The target was a phosphopantetheine-binding protein from Streptomyces, or possibly one domain of it. Its binding site combined loops with short stretches of helix, and the binder was a nanobody.

Target sequence: MNDFTLDDLRGVLNQAAGEDGSFTFGDADAGLTYAELGYDSLVLLEVAAVISATWGVQVPDEAVDVSATPRGTVELVRGKRVAVPA

Starting nanobody: QVQLQESGGGLVQAGSSLRLACAATGSLSGLRSMGWYRQAPGKQRGMVAIITANGATVYADSVKGRFTISRDNAKNTVYLQMNSLKPEDTATYYCHAVIRRSPGPYSGSDGYWGQGTQVTVSS

Folding the sequences together gives this model.
Amino acid sequence: MNDFTLDDLRGVLNQAAGEDGSFTFGDADAGLTYAELGYDSLVLLEVAAVISATWGVQVPDEAVDVSATPRGTVELVRGKRVAVPA
Amino acid sequence: QVQLQESGGGLVQAGSSLRLACAATGSLSGLRSMGWYRQAPGKQRGMVAIITANGATVYADSVKGRFTISRDNAKNTVYLQMNSLKPEDTATYYCHAVIRRSPGPYSGSDGYWGQGTQVTVSS
Repeated sequence: MNDFTLDDLRGVLNQAAGEDGSFTFGDADAGLTYAELGYDSLVLLEVAAVISATWGVQVPDEAVDVSATPRGTVELVRGKRVAVPA
Repeated sequence: QVQLQESGGGLVQAGSSLRLACAATGSLSGLRSMGWYRQAPGKQRGMVAIITANGATVYADSVKGRFTISRDNAKNTVYLQMNSLKPEDTATYYCHAVIRRSPGPYSGSDGYWGQGTQVTVSS
């Protein structure tokens, strides 16, 4: 059972952002909001869809709102995966 | 180069309103968001409100329902409408802009700060 990681999230963000979203963030900045990092709500909507499809979890809206943080997204998605019986 | 010019601060009584403005000039290609932070004496600088390039907004819990951020794209200016002001809103308010032009990790050099404008709310 592979946990969802910050590196996984960075990969999904890069995939979702297309031609404008080749930028990323370091581990030290994972506590900033997506708005502070410069992501927009359309990219985050795509991120939620990709996470749901790839990791088979329901991504709560608060995990991918522009007021959320990358670290918060990882924690919420991991909480959803841990709740599923092995 | 990017320059941010704040205006609209002042001394007001509790319950009053103020409207801050921040005009951005210079090389704005790659502008991702603009917003307001504040710092009171003895406290860390904290986010107040952010508006993204596509108009999504974020507010600190302490100001939700009282403050409204907006943007005039034609003037590259953001506004903070501050209603129902309280003494705890007293702070220096800083305009901030995030500009991301190249691939790579976010860094402090992607952020630009204004000089700050003082808001003082007396009881």

Every structure and every verdict on binding was computed rather than measured.

Initially, the binder's CDR3 lay along target residues 22 to 25, its CDR1 and CDR2 met around target Ala35, and its framework Tyr37 hydrogen-bonded to target Glu36. Each step mutated the incumbent, the best design so far.

## Step 1: S109V

Ser109, in the binder's CDR3, had no stable contact with the target. With valine there, predicted affinity increased greatly, and the mutation was kept. Val109 packed against target Phe23, Asp29 and Leu37, and its backbone hydrogen-bonded to Asp29. The pose shifted, with binder Arg32 and Ser33 now bonding to the backbones of target Leu37 and Glu36, respectively. Valine probably supplied a hydrophobic anchor that small, polar serine could not.

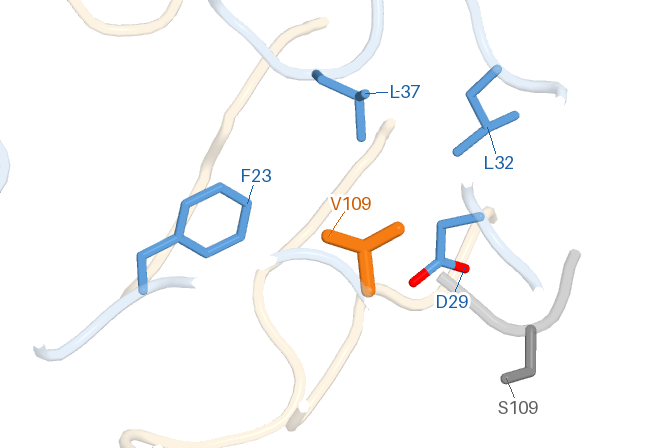
S109V by target Phe23, Asp29 and Leu37, with the old binder laid onto the new pose (old side chain gray, new orange, target blue). The close-ups each come from a single predicted structure, whose polar contacts are dashed; the text follows the consensus of the predictions, so the two can differ.

## Step 2: T52Q/G104Y/V109A

Binder Thr52 rested on target Gly38, Gly104 grazed target Ser22, and Val109 occupied the hydrophobic patch. The variant was predicted to bind far worse. It had no reliable pose; shrinking the anchor to alanine was a plausible but unisolated cause.

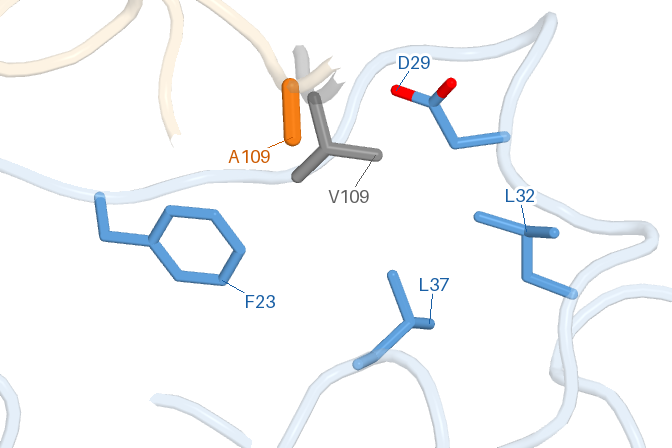
V109A by target Phe23, Asp29 and Leu37, overlaid on the incumbent's pose.

## Step 3: Y106I

Tyr106 in CDR3 lay against target Arg10 and Thr24. Isoleucine left predicted affinity about level, so the incumbent stayed. Only the Thr24 contact survived, suggesting that the aromatic ring added little.

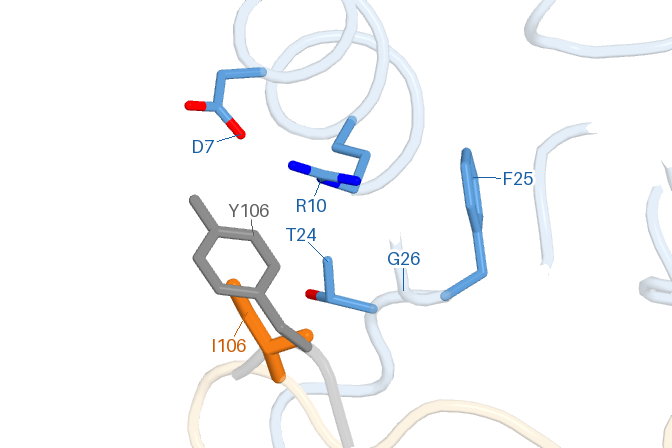
Y106I near target Arg10 and Thr24.

## Step 4: G108L

Gly108 in CDR3 shared a backbone-to-backbone hydrogen bond with target Thr24. Leucine brought a large predicted loss, and the binder could not be placed with confidence. The loop may have needed glycine's flexibility or small size to approach so closely.

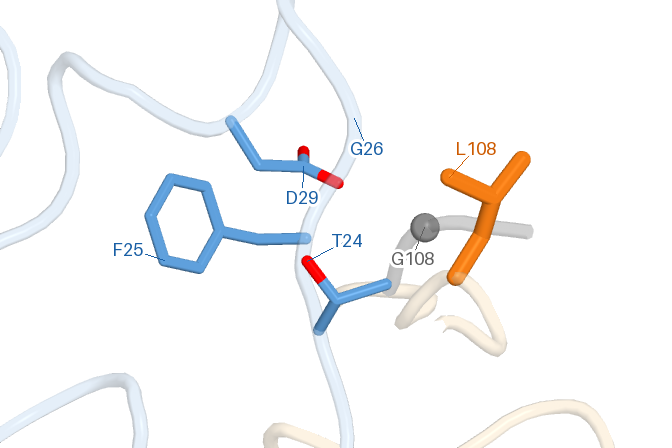
G108L beside target Thr24, Phe25 and Gly26.

## Step 5: N54S/V98T/P105Y

Asn54 in CDR2 brushed target Asp40; in CDR3, Val98 leaned on target Glu36 and Pro105 skimmed target Thr24. The modelled interaction became much weaker. Yet Ser54 and Tyr105 kept the same faint contacts, and Thr98 even added a hydrogen bond to the Glu36 backbone. The contacts did not explain this result.

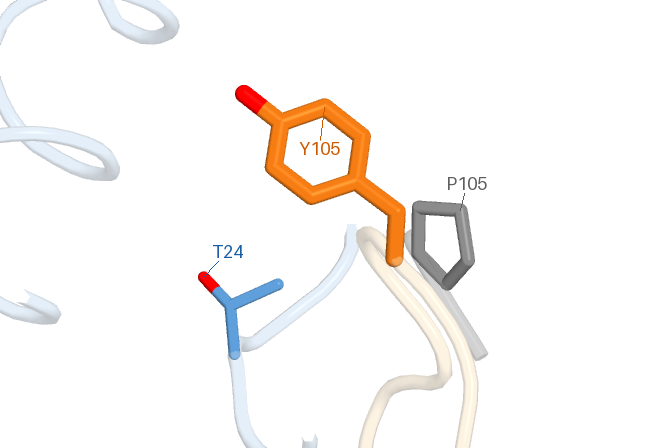
P105Y near target Thr24.

## Step 6: R32L/Y106G/V109S

Arg32 in CDR1 formed a salt bridge with target Glu19, lay against Phe23 and Leu37, and bonded to the latter's backbone. Binder Tyr106 touched target Arg10 and Thr24, while Val109 held the hydrophobic patch. Predicted affinity decreased sharply. Leu32 kept the packing without the polar bonds, Gly106 made only glancing contacts, and Ser109 bonded to target Asp29 but no longer covered the patch. Losing the anchor and arginine's bonds probably mattered, though their shares could not be separated.

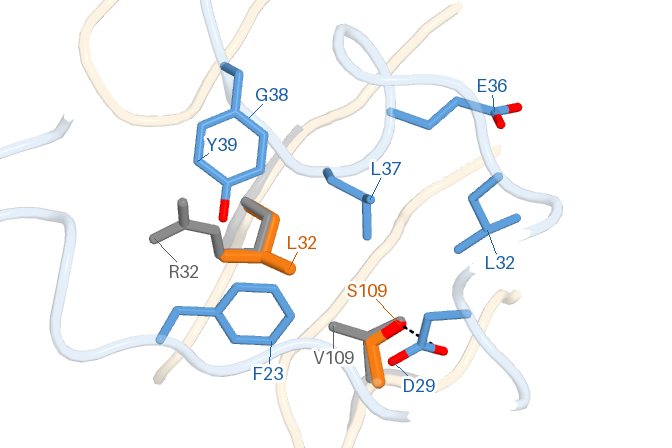
R32L and V109S around target Phe23, Asp29 and Leu37.

## Step 7: G111E

Gly111 in CDR3 made no lasting target contact. The glutamate variant was predicted to bind better and became the incumbent. Glu111 packed against target Leu32; elsewhere, binder His96 reached target Glu36 and binder Arg100 bonded to the backbone of target Ser22. With no salt bridge from Glu111, added packing or a resettled loop seemed a likelier reason than charge pairing.

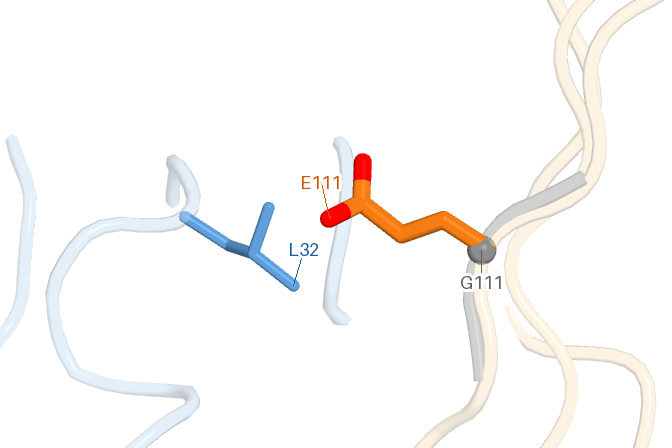
G111E beside target Leu32.

## Step 8: T52V

Thr52 in CDR2 sat against target Gly38. Swapping its hydroxyl for a methyl made little predicted difference, and threonine stayed. Val52 touched target Ala35 as well, and binder Arg32 regained a salt bridge to target Glu19. The hydroxyl appeared dispensable.

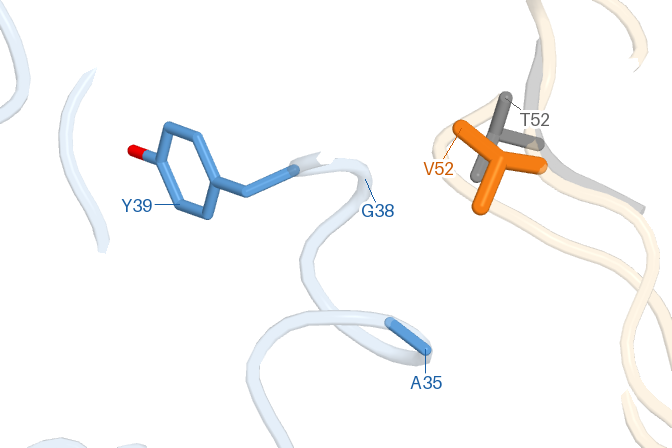
T52V by target Ala35 and Gly38.

## Step 9: R32K/V58I/E111H

Binder Arg32 engaged target Phe23 and Leu37, Val58 in CDR2 met target Val66, and Glu111 touched target Leu32. A large predicted loss followed, with no dependable pose. Lysine preserved the charge but lacked arginine's flat, hydrogen-bonding guanidinium group, one possible cause among three mutations.

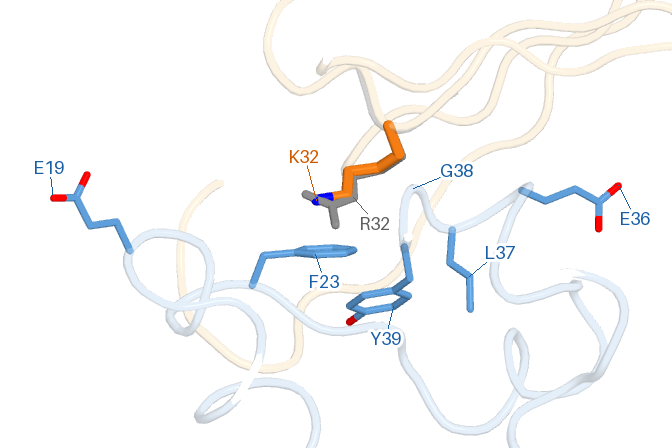
R32K near target Glu19, Phe23 and Leu37.

## Step 10: I50T

Ile50 in CDR2 packed against Ala35 in a target helix. Threonine alone made the modelled interaction far weaker and left the pose uncertain. A shorter, polar side chain probably covered alanine's methyl group poorly.

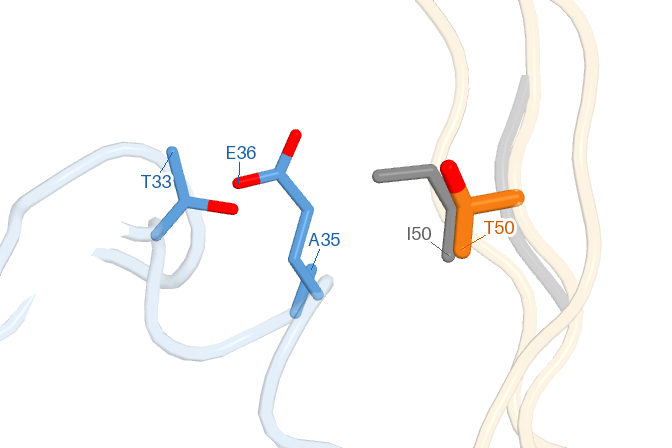
I50T by target Ala35 and Glu36, overlaid on the incumbent's pose.

## Step 11: N54R/V58T/Y106G

Binder Asn54 grazed target Asp40, Val58 met target Val66, and Tyr106 bonded to target Asp7 while resting on Arg10 and Thr24. Predicted affinity increased, and all three mutations were carried forward. Arg54 had no consistent partner, Thr58 still met Val66, and Gly106 merely brushed Thr24. These sparser contacts did not account for the gain, and no single mutation could be credited.

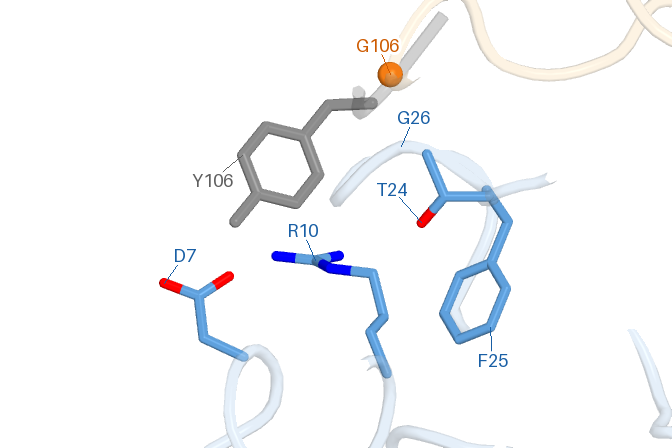
Y106G near target Asp7, Arg10 and Thr24.

## Step 12: R32Y

Binder Arg32 still lay on target Phe23 and Leu37, bonding to the Leu37 backbone. With tyrosine, the design was predicted to bind worse. Tyr32 kept the packing but bonded to the backbone of target Thr24 instead, while binder Arg100 and Val109 both lost Phe23. The ring may have crowded them off their shared partner.

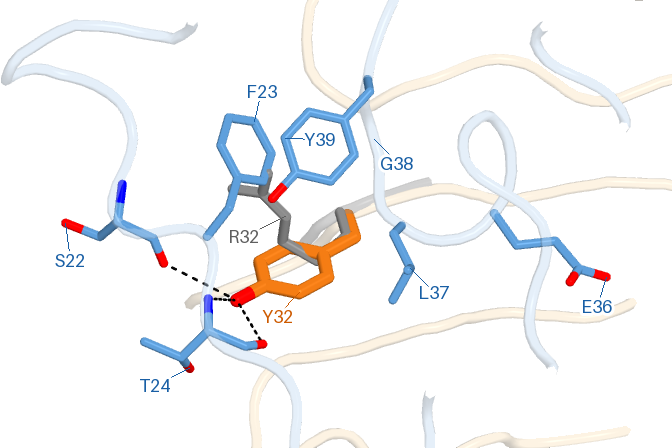
R32Y among target Phe23, Thr24 and Leu37.

## Step 13: T52I

Binder Thr52 contacted only target Gly38. The modelled interaction held roughly steady with isoleucine, which was not adopted. Ile52 also reached target Asp40, but extra hydrocarbon beside a charged residue presumably offered little.

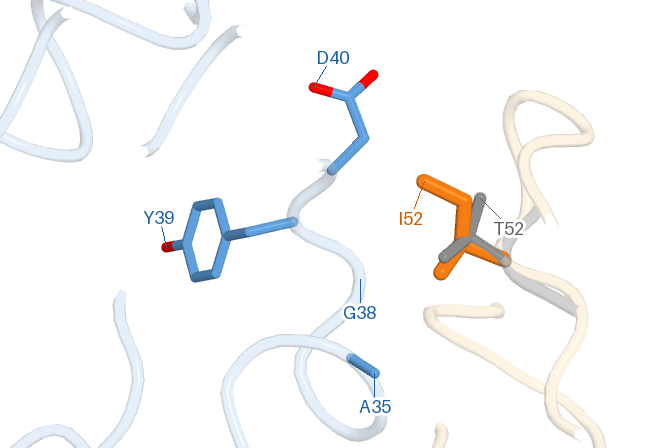
T52I by target Gly38 and Asp40.

## Step 14: V109F

Binder Val109 nestled against target Phe23, Asp29 and Leu37. Enlarging it to phenylalanine caused a steep predicted loss. Phe109 retained those contacts and the backbone hydrogen bond, and added target Phe25, so lost contacts were no explanation. The ring may have fitted only with strain.

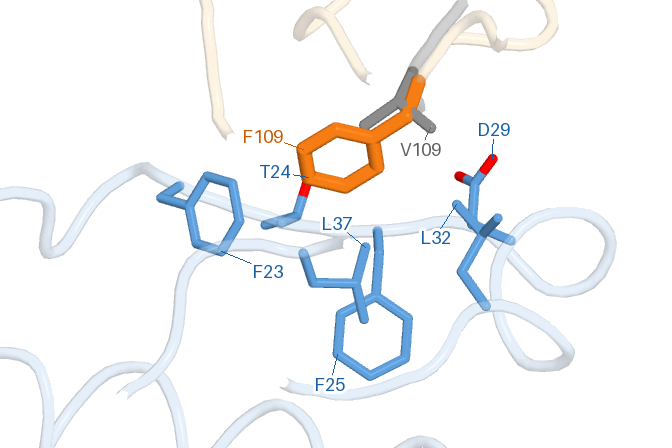
V109F among target Phe23, Phe25, Asp29 and Leu37.

## Step 15: R32K/I50N/V98L

Binder Arg32 held target Phe23 and Leu37, Ile50 covered target Ala35, and Val98 touched target Glu36. Predicted binding was far worse, and no trustworthy pose emerged. Lysine at 32 and a polar residue at 50 both echoed earlier losses, although Leu98 could also have contributed.

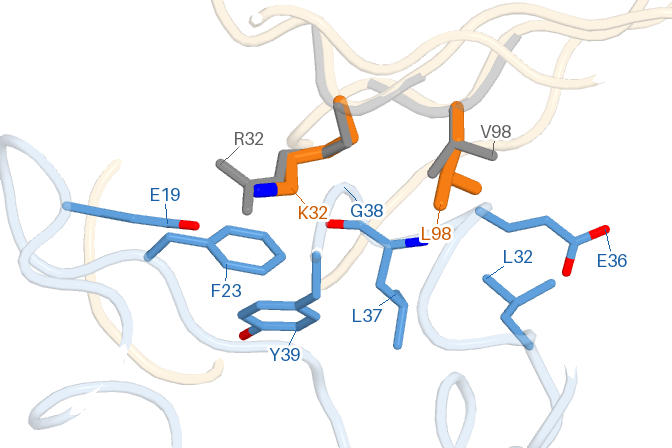
R32K and V98L near target Phe23, Glu36 and Leu37, overlaid on the incumbent's pose.

## Step 16: R32I/P105L/E111D

Binder Arg32 bonded to the backbone of target Leu37, Pro105 had no regular partner, and Glu111 rested on target Leu32. The mutations together lowered predicted affinity greatly. Ile32 packed against target Phe23 and Leu37 without the hydrogen bond, Leu105 stayed unengaged, and the shorter Asp111 lost Leu32. New bonds from binder Arg100 to target Asp20 and from binder Gly108 to target Thr24 apparently failed to compensate.

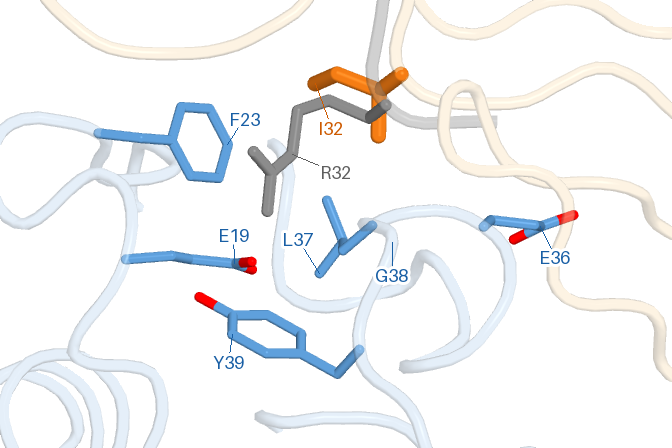
R32I near target Phe23 and Leu37.

## What the predictions favored

The best design came from step 11, carried N54R/V58T/Y106G/S109V/G111E, and was predicted to bind far better than the starting nanobody, in a confidently modelled pose.

Final sequence: QVQLQESGGGLVQAGSSLRLACAATGSLSGLRSMGWYRQAPGKQRGMVAIITARGATTYADSVKGRFTISRDNAKNTVYLQMNSLKPEDTATYYCHAVIRRSPGPGSGVDEYWGQGTQVTVSS

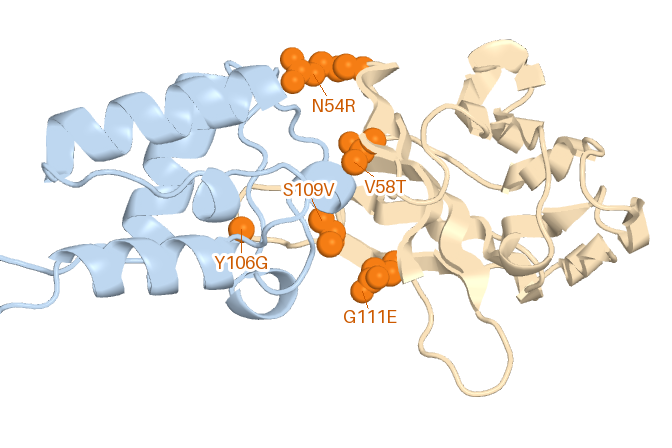
The whole final complex, with the target pale blue, the binder pale orange and side chains differing from the start as orange spheres.

The predictions favored covering target Phe23 and Leu37 with a compact hydrophobic valine at binder position 109 and an arginine at 32 that could both pack and bond to backbone. They also favored hydrophobic Ile50 over target Ala35, a glutamate at 111 long enough to reach target Leu32, and glycine at 108. Binder Ser33, Tyr37, His96 and Val98 surrounded target Glu36, and binder Arg100 engaged target Ser22 and Phe23, though none was tested alone.

Binder position 52 accepted threonine, valine or isoleucine, and 106 did not need its ring. The changes to avoid, by these predictions, were aromatic bulk at 109 or 32, a large side chain at 108, and a polar one at 50.